# Tuning a minibinder against FliT

The starting design is an 86-residue minibinder that lays two helices, joined by an acidic loop, against the helices of the flagellar protein FliT from Desulfovibrionaceae.

Target: MSQCMNLLAQALDAGERELECIASGEVDGIEEAAQERGRLIEEAWSLRETEQVSVDELLEKLQKLKSMQGKLSREARSLHSNLSEDISRMKKQGRRLAGYHKATKVTPLYSRFVSKQG

Starting binder: MSFKKILESWDDIFKFLEDLINDNDDDDDDKLKQVKKIAKIILKNNKLLKNFFEDLWEEVEEHEEEKEEEEEEEEEEKKLKKKKKN

The predicted pose of the binder on its target:
Amino acid sequence: MSQCMNLLAQALDAGERELECIASGEVDGIEEAAQERGRLIEEAWSLRETEQVSVDELLEKLQKLKSMQGKLSREARSLHSNLSEDISRMKKQGRRLAGYHKATKVTPLYSRFVSKQG
Amino acid sequence: MSFKKILESWDDIFKFLEDLINDNDDDDDDKLKQVKKIAKIILKNNKLLKNFFEDLWEEVEEHEEEKEEEEEEEEEEKKLKKKKKN
């Protein structure tokens, strides 16, 4: 096996760990695996210049890595969206708690705002 | 055949994450900052893969051009041979 192809196989393994870390919420592990995957791809590309590797074999590995890249991109955006929603809910709960102090005994909050103007 | 489709799907992945990185909200949250950092790494990796693929595609195009030149030379030889006999 060429070292270029071995490094690309290791990049696929790093991508699988990256996906596992996203699923488990281990954010530091995501970062480490993503950095390692990039290093492995870059090193393989550099060695390709000095190793005569079959184009067909390289294309097969690169297509697998591309599929992995797409999946990782979707999972990373989903993670960001979920965190953003959680933070937005906490901000809204803070505002409701301030209004809730006065609304605990009576009608819905919207009705109270209208009544106060009278 | 499908090279153009492959290139377009790479651009879709890049654009998909680019909006997330350019969003200026949420810089106050440490976890969101780390997720943005991870997205930047993923985009960098996407660019590396695309560049690697383009290198290979340029090599394939060079080989196809050489084959066409050889075929044209053989075809011209056959035409010259036919003209001489006719």

The binder's first helix follows the target from Lys66 to His80, and its loop reaches target Ile87. The second helix runs back past target Glu31 and Trp45 to Leu59. Every structure and outcome here is computed, with no experimental confirmation. Each step makes its substitutions in the binder, starting from the best design so far.

## Ile13 to Met, Gln34 to Ala

Q: Ile13 rests on target Gly70, while Gln34 touches target Val27 and hydrogen-bonds to Asp28 and Glu31. What do Met and Ala change?

A: Predicted affinity is about the same, so the starting design stays. Met13 keeps its contact and Ala34 loses the hydrogen bonds, which may be dispensable or offset by new ones from binder Asn46.

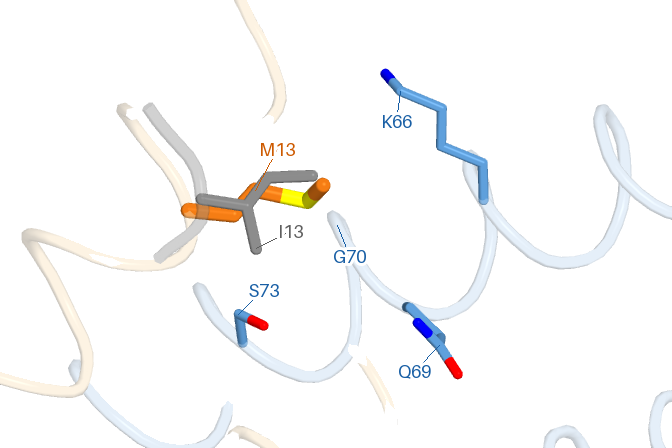
Ile13 to Met (old side chain gray, new orange) near target Lys66, Gly70 and Ser73 (blue). Here and below, any dashes link polar atoms that lie close in one sampled model; a bond that most other predictions lack is treated as absent in the text.

## Asp19 to Arg, Phe52 to Met

Q: Asp19 grazes target Arg77, and Phe52 nestles among target Ala44, Trp45, Arg48 and Leu62. How do Arg and Met fare?

A: They come out behind in the prediction. Arg19 finds no lasting partner, and Met52 gains target Ile41 but loses Ala44 and Arg48. A broad ring may fill this pocket better than a flexible chain.

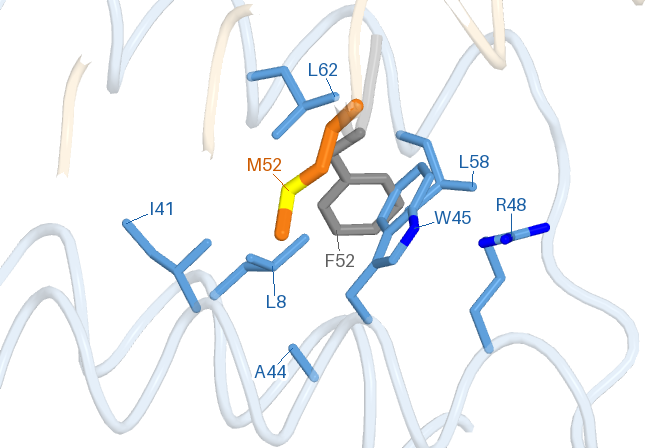
Phe52 to Met among target Ala44, Trp45, Arg48 and Leu62.

## Val35 to Leu, Ile38 to Leu

Q: Val35 meets target Leu79 and His80, and Ile38 meets target Val27, Ile30 and Glu31. What if both become Leu?

A: The predicted loss is large. Leu35 adds target Ala76, but Leu38 retains only Ile30. All these side chains are hydrophobic, so shape is the likely problem.

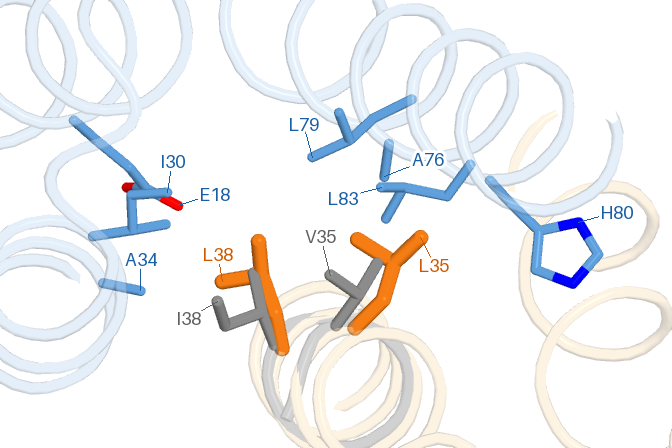
Val35 to Leu and Ile38 to Leu near target Ile30, Leu79 and His80.

## Leu20 to Ile, Leu48 to Met

Q: Leu20 lies against target Arg77 and His80, and Leu48 against target Gly38, Glu42 and Trp45. What follows with Ile and Met?

A: The prediction hardly moves, and neither is kept. Ile20 adds target Ala76, while Met48 exchanges target Trp45 for Ile41, apparently an even trade overall.

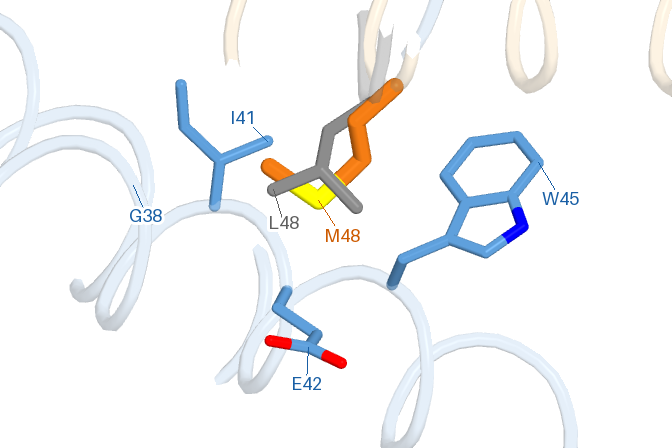
Leu48 to Met beside target Gly38, Ile41, Glu42 and Trp45.

## Leu49 to Gly, Asn51 to Ile

Q: Leu49 sits among target Ile41, Leu65 and Lys66, and Asn51 touches target Trp45. What do Gly and Ile do?

A: Predicted affinity is far lower, and the binder can no longer be placed reliably. Glycine removes a hydrophobic side chain and loosens helices, making it the likelier cause.

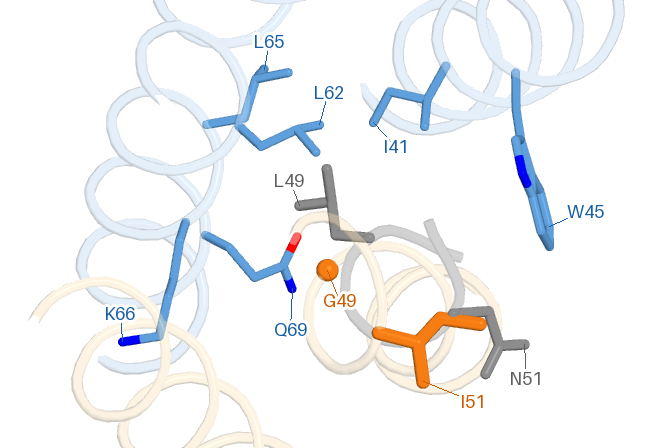
Leu49 to Gly and Asn51 to Ile, overlaid on the earlier pose, near target Ile41, Trp45 and Leu65.

## Phe16 to Ala, Lys78 to Glu

Q: Phe16 covers target Ser73, Arg74 and Arg77, while Lys78 has no regular partner. How do Ala and Glu compare?

A: Predicted affinity stays level, and the starting design remains. Ala16 holds only a backbone hydrogen bond to target Arg77, and Glu78 stays unengaged. The ring seems to contribute less than its contacts suggest.

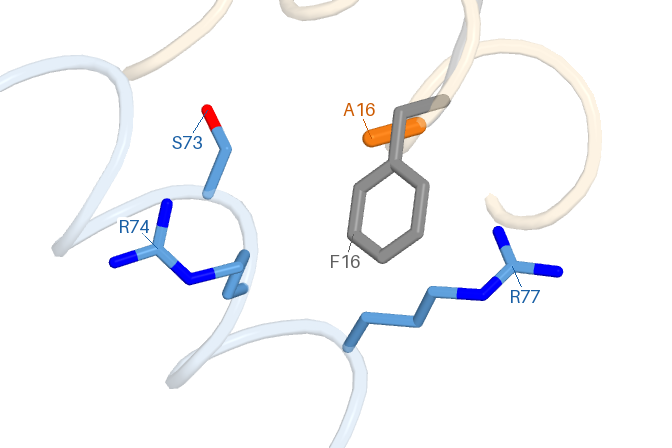
Phe16 to Ala beside target Ser73, Arg74 and Arg77.

## Asp23 to Glu, Leu56 to Ala

Q: Asp23, in the loop, has no settled contact, and Leu56 leans on target Leu58 and Leu59. What comes of lengthening one and shortening the other?

A: The modelled interface improves, and both substitutions carry forward. Glu23 forms a salt bridge with target Arg77, binder Asp25 hydrogen-bonds to target His80, and Ala56 still touches both leucines. Glutamate's extra reach plausibly anchors the loop, though either substitution could be responsible.

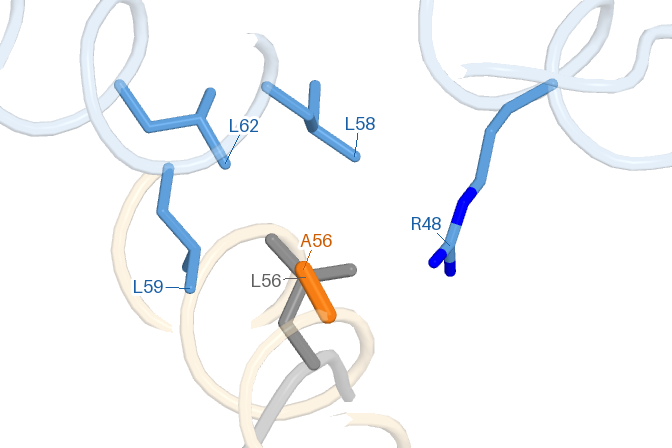
Leu56 to Ala near target Leu58 and Leu59.

## Asp29 to Tyr, Ile41 to Lys

Q: Loop residue Asp29 touches target Ile87, and binder Ile41 rests on target Ala34 and Gln35. What happens with Tyr and Lys?

A: The pair is computed to be strongly unfavorable, leaving no trustworthy pose. Putting a charge against a small nonpolar patch may be costly, but there are no contacts to confirm this.

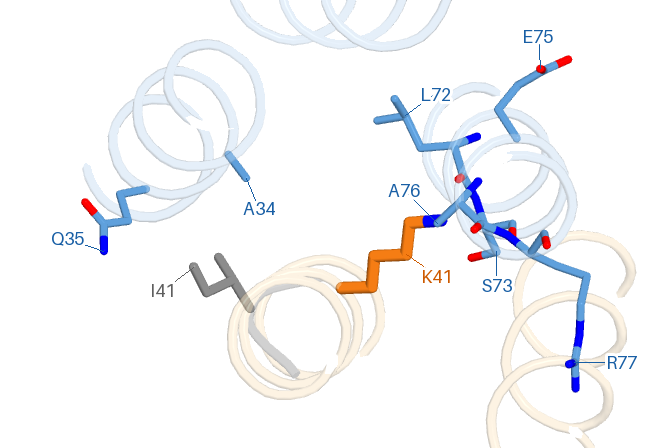
Binder Ile41 to Lys, overlaid on the earlier pose, with target Ala34 and Gln35.

## Ile42 to Met, Leu48 to Met

Q: Ile42 touches target Leu72 and makes a backbone hydrogen bond to Gln69. Leu48 now meets target Ile41, Glu42 and Trp45. What if both become Met?

A: Predicted affinity is higher, and both are kept. Met42 spans target Gln69, Leu72 and Ala76, while Met48 trades target Trp45 for Gly38. Since Met48 was earlier part of a neutral pair, the longer reach of Met42 is the likelier explanation.

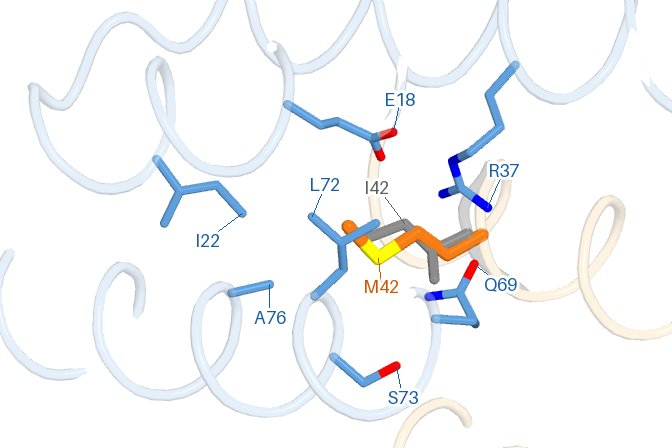
Ile42 to Met among target Gln69, Leu72 and Ala76.

## Leu20 to Ile, Asp27 to Glu

Q: Leu20 contacts target Ala76, Arg77 and His80. Loop residue Asp27 touches target Ile87 and pairs with Lys91. How do Ile and Glu perform?

A: The result is a predicted loss. Ile20 keeps its partners, but Glu27 only brushes target Lys91, and binder Glu23 loses its salt bridge. The combination may unsettle the loop.

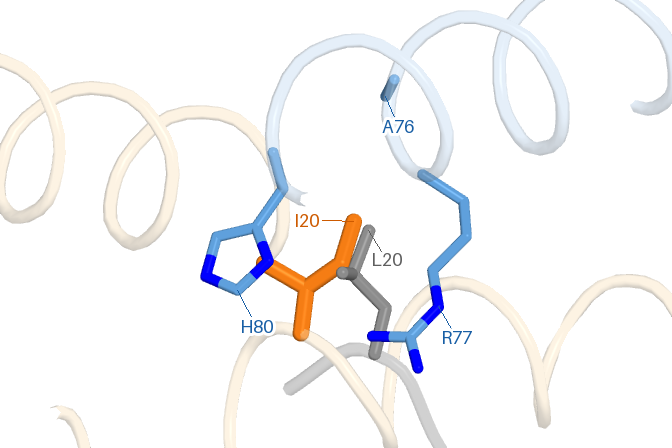
Leu20 to Ile beside target Ala76, Arg77 and His80.

## Asn51 to Ile, Phe53 to Tyr

Q: Asn51 lies on target Trp45, and Phe53 on target Leu59, Leu62 and Gln63. What do Ile and Tyr bring?

A: The prediction is essentially unchanged, so neither is adopted. Ile51 still meets target Trp45, and Tyr53 hydrogen-bonds to Gln63, perhaps balancing a hydrogen bond lost between binder Asp55 and target Trp45.

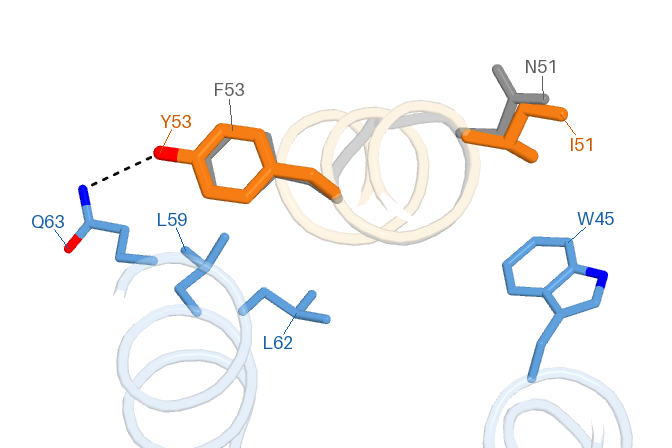
Asn51 to Ile and Phe53 to Tyr near target Trp45, Leu59 and Gln63.

## Trp10 to Phe, Asp27 to Glu

Q: Trp10 presses on target Lys66, and Asp27 engages target Ile87 and Lys91. What results from a smaller ring and a longer acid?

A: This pair comes out ahead in the prediction and joins the best design so far. Phe10 stays on target Lys66, where binder Ser9 now packs too. Glu27 keeps the salt bridge and adds packing against target Lys91. A closer fit at either site could explain it.

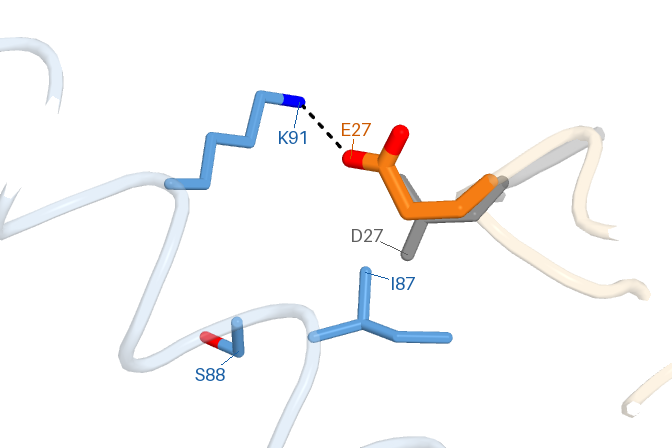
Asp27 to Glu near target Ile87 and Lys91.

## Phe10 to Trp, Ile41 to Leu

Q: Phe10 contacts target Lys66, and binder Ile41 contacts target Ala34 and Gln35. How do Trp and Leu compare?

A: The modelled interface deteriorates sharply. Leu41 adds target Glu31 and Trp10 stays on Lys66, but binder Ser9 loses its packing there. The bulkier ring may crowd its neighbor.

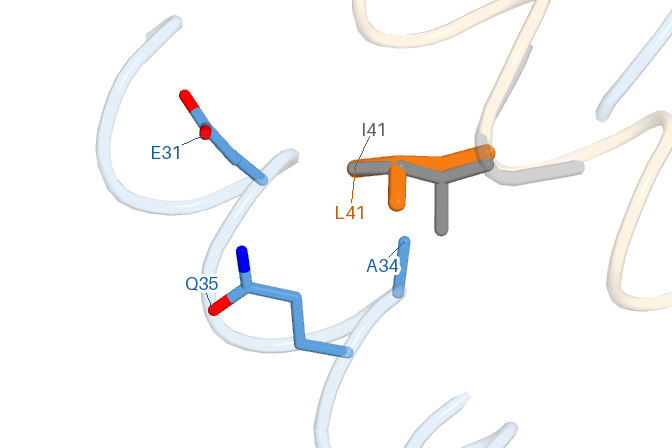
Binder Ile41 to Leu beside target Glu31, Ala34 and Gln35.

## Ile38 to Met, Asn46 to Thr

Q: Ile38 sits against target Ile30 and Glu31, and Asn46 against target Gln69. What do Met and Thr change?

A: Predicted affinity is lower. Met38 swaps target Glu31 for Ala76, and Thr46 keeps its contact. Leu38 also lost target Glu31, hinting that isoleucine fits best, although threonine's weak helix preference could contribute.

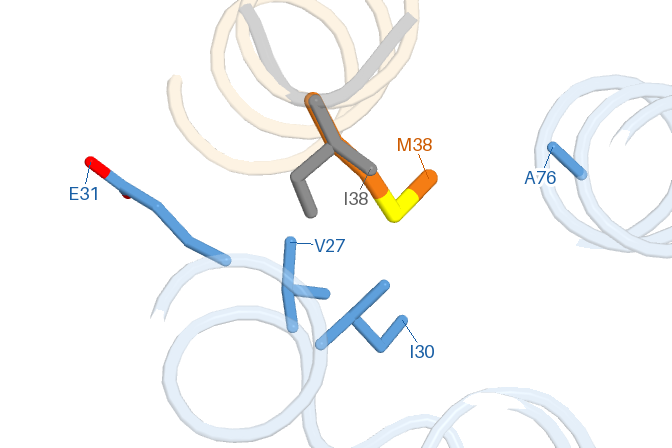
Ile38 to Met near target Ile30, Glu31 and Ala76.

## Phe10 to Trp, Val35 to Leu

Q: Phe10 rests on target Lys66, and Val35 on target Leu79 and His80. What if both grow?

A: The variant falls far behind in the prediction. Both positions keep their partners and Leu35 adds target Val27, but binder Ser9's packing and Glu23's salt bridge disappear. Added bulk may shift the binder.

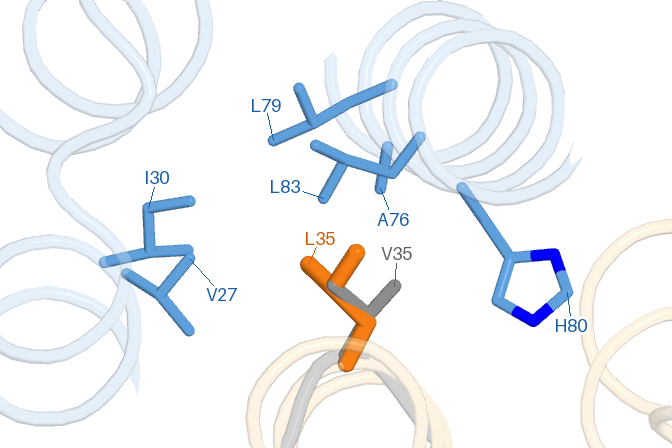
Val35 to Leu among target Val27, Leu79 and His80.

## Phe10 to Trp, Lys67 to Glu

Q: Phe10 meets target Lys66, while binder Lys67 has no stable target partner. What follows with Trp and Glu?

A: A large predicted loss follows, with no dependable placement of the binder. Trp10 is the natural suspect because it faces the target, but the charge reversal may also matter.

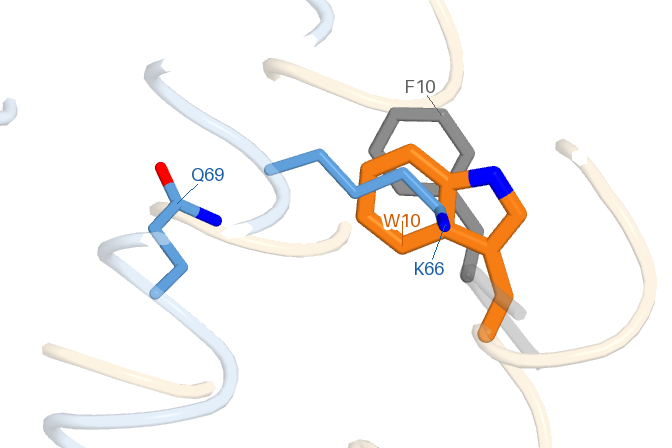
Phe10 to Trp near target Lys66 and Gln69.

## Phe10 to Trp, Asn51 to Ile

Q: Phe10 lies on target Lys66, and Asn51 on target Trp45. How do Trp and Ile fare together?

A: They are computed to be highly unfavorable. Both contacts persist, but binder Ser9 and Phe16 lose packing. Ile51 was tolerated alongside Tyr53, so Trp10 probably disturbs the first helix's fit.

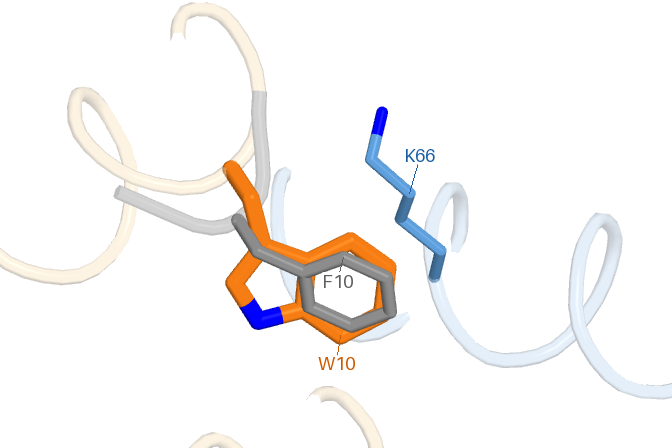
Phe10 to Trp beside target Lys66.

## The resulting design

The best design overall carries Trp10 to Phe, Asp23 to Glu, Asp27 to Glu, Ile42 to Met, Leu48 to Met and Leu56 to Ala. Its interface is confidently modelled, and its predicted affinity is far higher than the starting design's.

Final binder: MSFKKILESFDDIFKFLEDLINENDDEDDDKLKQVKKIAKIMLKNNKMLKNFFEDAWEEVEEHEEEKEEEEEEEEEEKKLKKKKKN

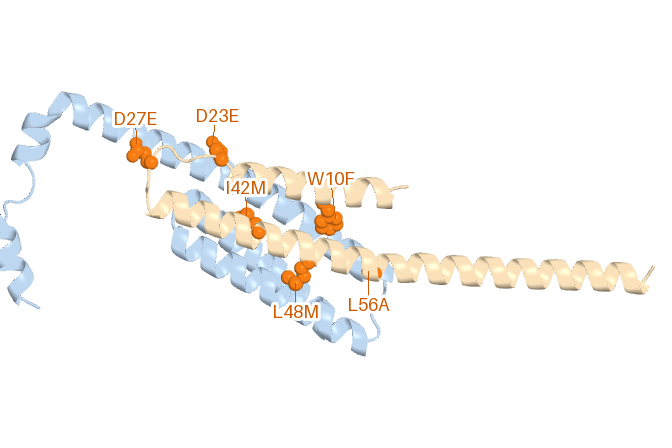
The final complex, with the target pale blue, the binder pale orange and the substituted side chains as orange spheres.

## What FliT wants from a binder

The predictions favor a closely fitted hydrophobic face on the binder's second helix. It has beta-branched Val35, Ile38 and Ile41, a long Met42 reaching target Leu72 and Ala76, Leu49 against target Leu65, and aromatic Phe52 beside target Trp45. Binder Met48 and a small Ala56 are compatible with this face.

On the first helix, they favor Phe over Trp at position 10, against target Lys66. In the loop, they favor glutamates at 23 and 27, paired with target Arg77 and Lys91.

Because substitutions came in pairs, these individual preferences are inferences. With that caution, the predictions argue against Trp at binder position 10, Leu at 35, Leu or Met at 38, Lys or Leu at 41, Gly at 49 and Met at 52.